Client: The most distinctive residue of this site is an aspartate, exposed on a strand with two glutamates just beyond it. It belongs to a cyclic nucleotide-binding domain-containing protein from Micrococcales, and my binder is a nanobody.

Target, possibly a single domain: MPPDLDLYWQNYDRTLATIRAERPSTFAGLKLILDRFEPPSSGDAFFPGGADDTLALALMSAGWSVDFEEADYLYTAVHPKSGAVIQHVEGDLYCLLEGTVPSATDSPRSH

Starting nanobody: QVQLQESGGGLVQAGGSLRLSCAVSGIDVSRAVIYWYRQAPGKQRELVAIILRSGVAAYADSAKGRFTISRDNTKNTVYLQMDNLKPEDTAVYYCNAFRRRTNYWGQGTQVTVSS

Predicted structure:
């Protein structure tokens, strides 16, 4: 068994599952999860497999709206509640708008 | 050939409203992601609003609750409704369409908000 391949793909799948479960709604929240798997070499964040839709599907499950451009690897994702906007290009992610969510102490009607 | 033409800018008092228009030719606005950017003198251009092909919109924090992006596919035009304007909103406003890895820009329209 190759020493790191099974662990690598387990961590890959775990990263996607973490996105689905924790439902990050801002770029900073998403980046924290992605950087634990693999920090970026370019762009603002990175997740391998940008040519398939696995990250896009996890983002949609987490409440993001995804707009595909020409191919499965070039898309824009928007979180409607936070206003976060990211662009994904072949594994690289670029933050266009960070997004914010009201905290319970900041919102007049948080309860 | 793709052309974007902004209009609707001008001078307005603080608390007032303006509606910017971005008339598009050469592509269908329904098939592009449309952005509104602004640039104040001596500052970097900043994203203000985006509308996806689906109609989902998002806004910069400085614009939330005051600005509304919309699209009229029959007129091939995108709008930015700006309410409760502040002097900090003074800038040149640009529409931008992204399609097929290419950004198309308008010439910009000046918005000036006086106190």
């Amino acid at each position: 068994m190759p020493p790191d391949l099974d662990l690598y793909w387990q961590n890959y799948d775990r990263t996607l599952a973490t996105i689905r479960a924790e439902r990050p709604s801002t770029f900073a929240g998403l980046k924290l999860i992605l950087d634990r798997f693999e920090p970026p070499s370019s762009g603002d964040a990175f997740f391998p497999g940008g040519a398939d839709d696995t990250l896009a599907l996890a983002l949609m499950s987490a409440g993001w709206s995804v707009d595909f451009e020409e191919a499965d690897y070039l898309y824009t994702a928007v979180h409607p509640k936070s206003g976060a906007v990211i662009q994904h290009v072949e594994g690289d992610l670029y933050c266009l708008l960070e997004g914010t969510v009201p905290s319970a102490t900041d919102s007049p009607r948080s309860h | 050939q793709v052309q974007l033409q902004e209009s609707g800018g001008g001078l307005v008092q603080a608390g007032g409203s303006l509606r910017l228009s971005c008339a598009v030719s050469g592509i269908d606005v329904s098939r592009a992601v449309i952005y509104w950017y602004r640039q104040a003198p001596g500052k970097q251009r900043e994203l203000v609003a985006i509308i996806l092909r689906s109609g989902v919109a998002a806004y910069a924090d400085s614009a939330k609750g005051r600005f509304t992006i919309s699209r009229d596919n029959t007129k091939n035009t995108v709008y930015l409704q700006m309410d409760n304007l502040k002097p900090e909103d003074t800038a040149v406003y640009y529409c931008n369409a992204f399609r097929r890895r290419t950004n198309y820009w308008g010439q910009g329209t000046q918005v000036t908000v006086s106190s």

Consultant: That is the target's Asp67, with Glu69 and Glu70. Numbering runs sequentially along each chain, not by an antibody scheme, and every substitution is in the nanobody. All structures and binding effects here are computed predictions, not experimental findings.

Client: What does Tyr35→Trp + Arg53→Lys do?

Consultant: The mutant is predicted to bind more weakly. In CDR2, Arg53 forms salt bridges with the target's Asp67 and Glu69, whereas lysine keeps only the first, perhaps because its smaller charged tip cannot span both. Trp35 in CDR1, like the tyrosine, only brushes the target, though it may share the blame.

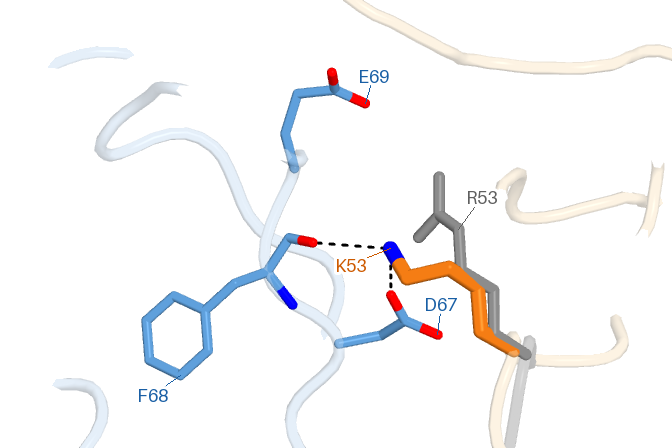
Arg53→Lys beside the target's Asp67, Phe68 and Glu69, with the old side chain gray, the new one orange and target residues blue. Each close-up shows one of several predicted models, with close polar atoms joined by dashes; the description keeps to bonds found in a majority of the models.

Client: And Tyr35→Phe + Arg100→Thr?

Consultant: It comes out far behind in the prediction, with no reliable pose. Tyr35 grazes the target's Thr76, Gln87 and Leu96, and Arg100 in CDR3 hydrogen-bonds to Glu69 through its backbone. Those contacts don't explain so large a loss.

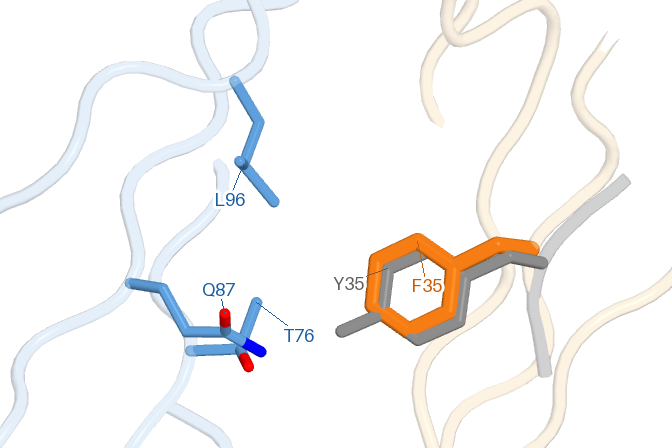
Tyr35→Phe near the target's Thr76, Gln87 and Leu96.

Client: How about Ile50→Thr + Leu52→Met in CDR2?

Consultant: Predicted binding is much weaker, and the placement is uncertain. Ile50 rests on the target's Val85, and Leu52 nestles among Ser65, Asp67, Thr76 and Val78. Threonine is smaller and more polar, methionine longer and more flexible, so either could loosen this hydrophobic fit.

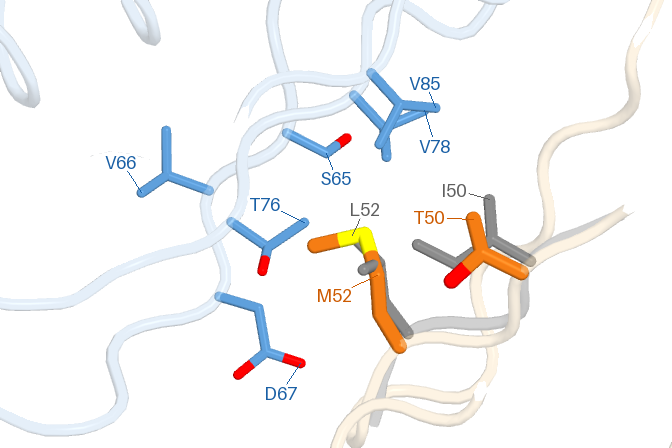
Ile50→Thr and Leu52→Met with the target's Ser65, Asp67, Thr76, Val78 and Val85.

Client: What about Ser54→Asn alone?

Consultant: The prediction is essentially level. Serine in this CDR2 position skims the target's Asp67, while asparagine hydrogen-bonds to Ser65, and the binder's Arg101 gains contact with Glu70. The new bond may merely replace one to water. The parent sequence stays the same.

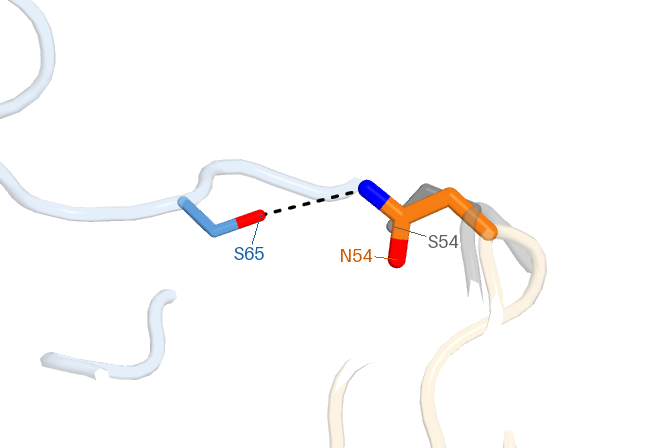
Ser54→Asn next to the target's Ser65.

Client: And Leu52→Phe by itself?

Consultant: This mutant falls far behind in the prediction and finds no convincing pose. Phenylalanine is still hydrophobic, so I infer a problem of shape: a rigid ring may not fit where leucine sits, between the target's Asp67 and Val78.

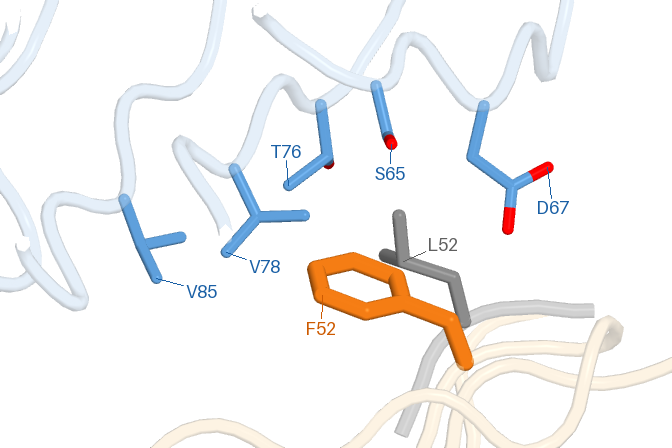
Leu52→Phe among the target's Ser65, Asp67, Thr76, Val78 and Val85.

Client: What happens with Val33→Asp + Arg100→Trp?

Consultant: It is predicted to bind much more weakly, without a dependable pose. Val33 in CDR1 lies at the edge of the target's Asp67, where another carboxylate would probably be repelled. Trp100 also adds bulk and removes a positive charge near Glu69, so the cause is unresolved.

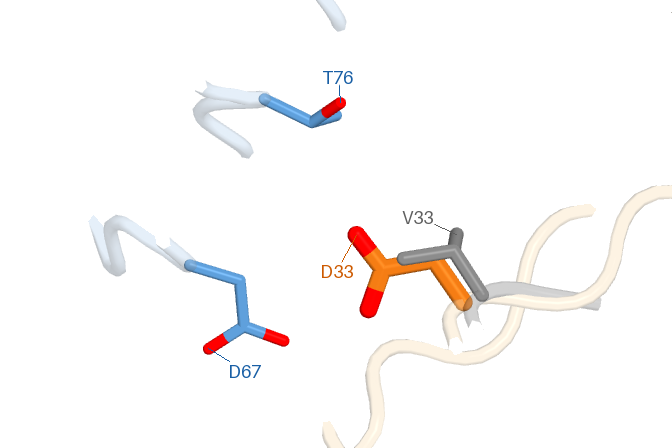
Val33→Asp near the target's Asp67 and Thr76.

Client: And Ile50→Trp + Leu52→Arg?

Consultant: The prediction puts it far behind, with no trustworthy docking. Arginine might seem to suit the target's Asp67, but position 52 also faces Val78, and position 50 faces Val85. Large side chains plausibly crowd these valines, and one brings a charge that is costly to bury.

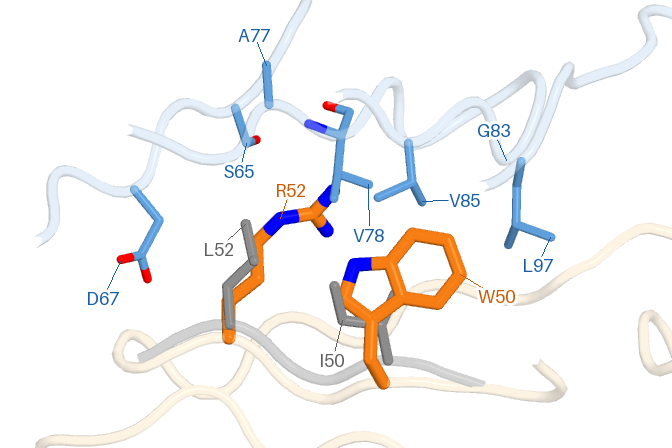
Ile50→Trp and Leu52→Arg, laid onto the parent's pose, with the target's Ser65, Asp67, Val78, Gly83 and Val85.

Client: How does Ala58→Leu + Arg99→Lys fare?

Consultant: Much weaker binding is predicted, and the pose is unsettled. Ala58 in CDR2 lies against the target's Gly83, a close approach that may leave no room for leucine. Arg99 in CDR3 has only a glancing contact with Glu69, but its part can't be excluded.

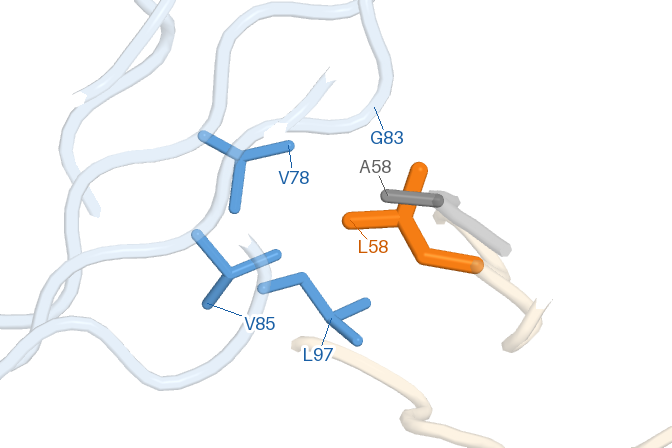
Ala58→Leu facing the target's Val78, Gly83, Val85 and Leu97.

Client: What about Ser54→Asn + Arg100→Gln?

Consultant: It comes out ahead in the prediction and becomes the parent sequence. Asn54 again hydrogen-bonds to the target's Ser65, and Gln100 preserves the backbone bond to Glu69. Since Asn54 alone makes no clear difference, the gain probably comes from glutamine or the pairing, though the contacts don't show why.

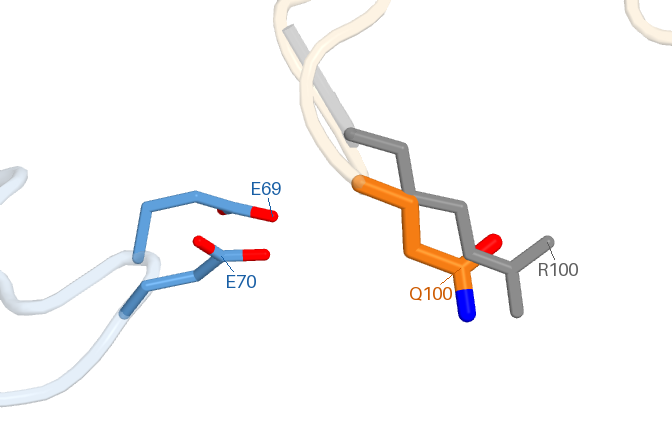
Arg100→Gln beside the target's Glu69 and Glu70.

Client: From there, Leu52→Thr + Asn54→Gln?

Consultant: That mutant is predicted to bind far more weakly and cannot be placed with confidence. Threonine offers less hydrophobic surface to the target's Val78, and the longer glutamine may miss the bond to Ser65. Either could contribute.

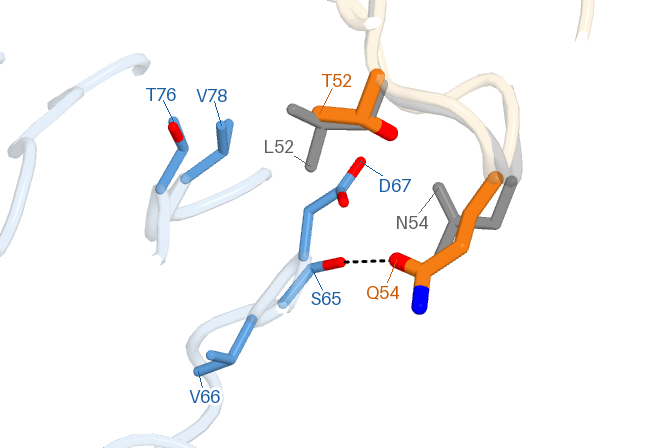
Leu52→Thr and Asn54→Gln with the target's Ser65, Asp67, Thr76 and Val78.

Client: And Tyr35→Asn + Arg53→Ser + Ala58→Thr?

Consultant: It trails far behind in the prediction. Asn35 loses the hydrogen bond that tyrosine makes to the target's Gln87 in this parent. Ser53 hydrogen-bonds to Asp67 but gives up both salt bridges, and Thr58 touches Val78 instead of Gly83. The binder's Lys64 also loses its bond to the Ser82 backbone, and Arg101 its current salt bridge to Glu70, suggesting a shift across the interface.

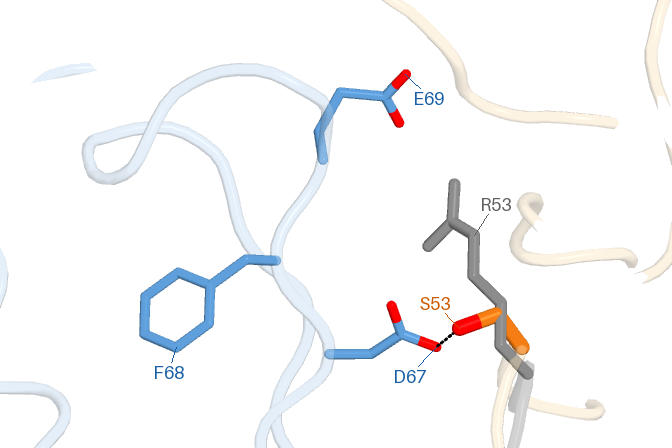
Arg53→Ser beside the target's Asp67, Phe68 and Glu69.

Client: What does Arg31→Ser do in CDR1?

Consultant: The mutant is predicted to bind more tightly, so Ser31 joins the parent sequence. Neither residue keeps up any contact with the target. An effect on loop shape is possible, but the contacts offer no explanation.

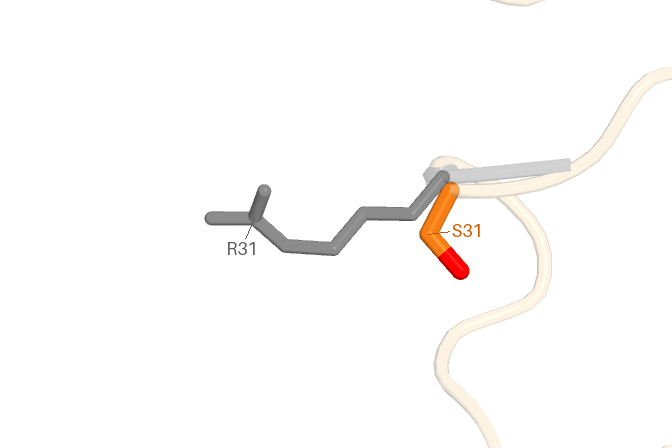
Arg31→Ser, with no target residue close enough to be drawn.

Client: How about Val33→Ile + Leu52→Ile + Arg101→Phe?

Consultant: This one comes out ahead in the prediction, and all three carry forward. Ile33 presses against the target's Asp67, which valine only grazes. Ile52 keeps Asp67 and Val78 but lets go of Ser65 and Thr76. Phe101 in CDR3 retains a backbone bond to Glu69 and contact with Leu74, trading the Glu70 salt bridge for packing against both glutamates. Their side chains have nonpolar stems that a ring can cover, which may help, but no single substitution can claim the gain.

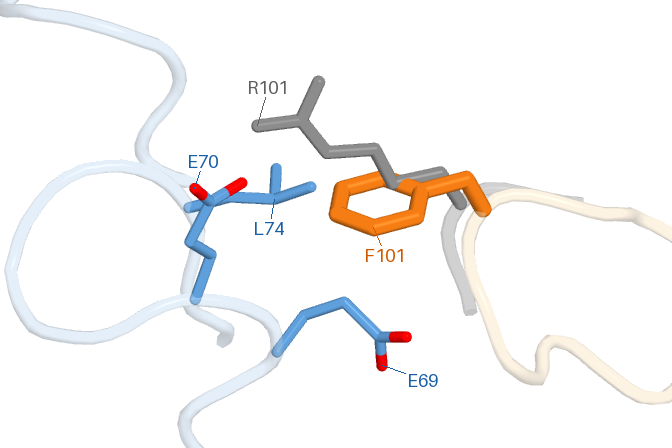
Arg101→Phe with the target's Glu69, Glu70 and Leu74.

Client: And Ile33→Arg + Arg53→Tyr + Phe101→Tyr?

Consultant: The predicted binding is far weaker. Arg33 takes over the salt bridges to the target's Asp67 and Glu69 that Tyr53 cannot make. Tyr101 keeps Leu74 but leaves Glu69 and Glu70, backbone bond included, to touch Val89 and hydrogen-bond to Glu90. The binder's Phe98 also moves from Glu69 to Gln87. The new bonds apparently don't compensate for displacing CDR3.

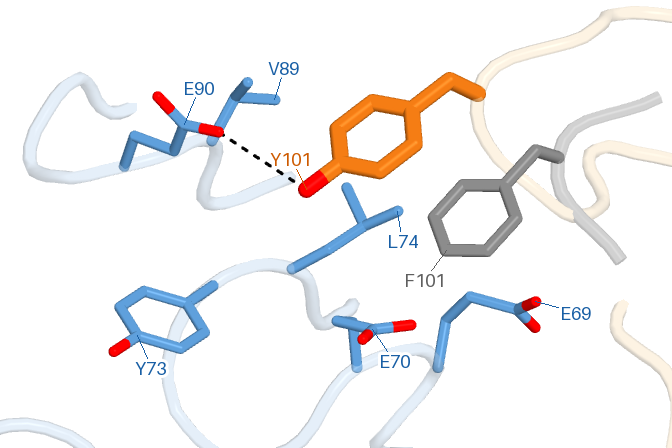
Phe101→Tyr among the target's Glu69, Glu70, Leu74, Val89 and Glu90.

Client: What of Ile33→Val + Val56→Ile + Phe101→Arg?

Consultant: It comes out behind in the prediction. Val33 again only skirts the target's Asp67, and Ile56 in CDR2 keeps Val78 but loses Ser65. Arg101 regains the Glu70 salt bridge while losing the backbone bond and packing at Glu69. That fits a preference for Ile33 and Phe101, although Ile56 clouds the comparison.

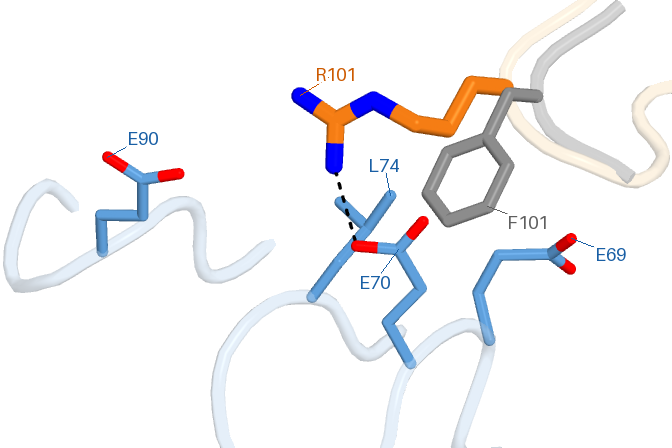
Phe101→Arg with the target's Glu69, Glu70, Leu74 and Glu90.

Client: And Ala58→Tyr on its own?

Consultant: It is predicted to bind much more weakly, with no credible pose. Alanine's methyl group sits against the target's Gly83, and a ring there probably holds the proteins apart. Crowding would also fit the leucine and threonine mutants.

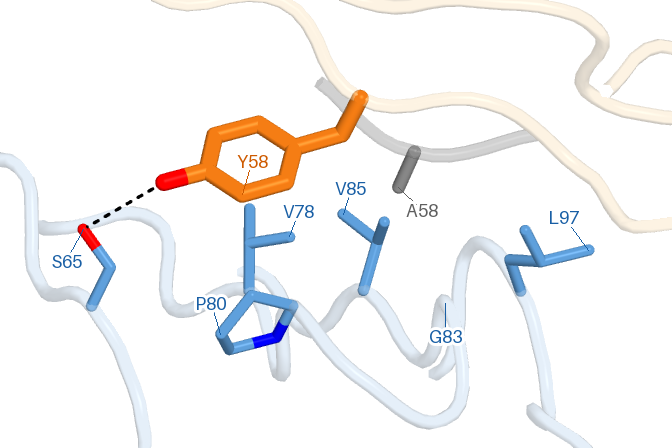
Ala58→Tyr near the target's Val78, Pro80, Gly83, Val85 and Leu97.

Client: What about Ile52→Thr + Arg53→His + Phe101→Pro?

Consultant: In the prediction it lands far behind, and its orientation is doubtful. Threonine weakens the hydrophobic match to the target's Val78. Histidine is shorter than arginine and mostly uncharged, a poor partner for Asp67 and Glu69. Proline lacks both the aromatic ring and a backbone NH for bonding to Glu69. Any of these could matter.

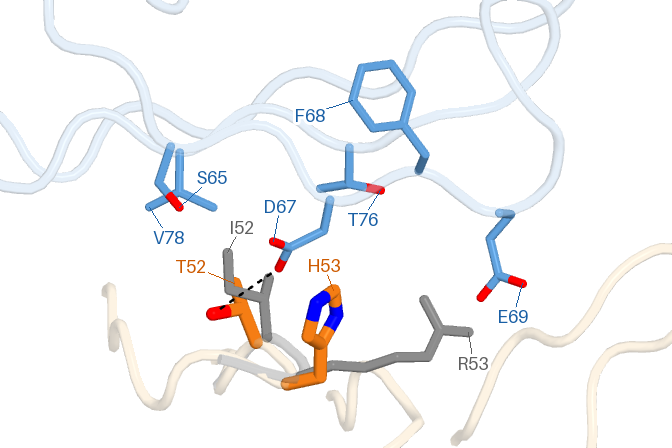
Ile52→Thr and Arg53→His with the target's Ser65, Asp67, Glu69, Thr76 and Val78.

Client: Which design is best overall?

Consultant: The one carrying Arg31→Ser + Val33→Ile + Leu52→Ile + Ser54→Asn + Arg100→Gln + Arg101→Phe. It is predicted to bind far more tightly than the starting nanobody, with a confidently modelled interface.

Its sequence is: QVQLQESGGGLVQAGGSLRLSCAVSGIDVSSAIIYWYRQAPGKQRELVAIIIRNGVAAYADSAKGRFTISRDNTKNTVYLQMDNLKPEDTAVYYCNAFRQFTNYWGQGTQVTVSS

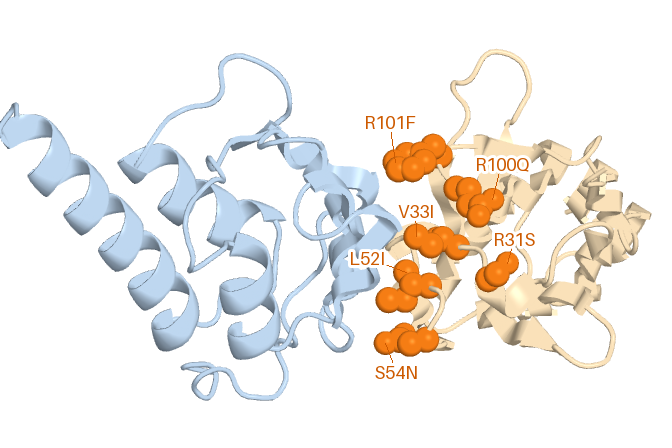
The whole final complex, with the target pale blue, the binder pale orange and side chains that differ from the start as orange spheres.

Client: So what does this target want from a binder?

Consultant: The predictions favor compact hydrophobic side chains over the target's strands: Ile50 on Val85, leucine or isoleucine at 52 and Val56 on Val78, and a small Ala58 against Gly83. In the framework, Leu47 covers the target's Leu96 and Leu97, and Lys64 bonds to Ser82 and Thr100, though neither is varied here.

At the target's acidic stretch, they favor Arg53 bridging Asp67 and Glu69, with Ile33 alongside. In CDR3, Gln100 and Phe101 hold Glu69 through their backbones, while the ring covers Glu69, Glu70 and Leu74. Ser31 is preferred for unclear reasons.

Avoid bulk at 58 and phenylalanine at 52, the clearest warnings because they come from single substitutions. Combined mutants also argue against replacing Tyr35, Ile50 or Arg53, or putting polar residues at 52 or charges at 33. Even on this acidic site, the predictions favor well-placed charge and close packing over simply having more arginines.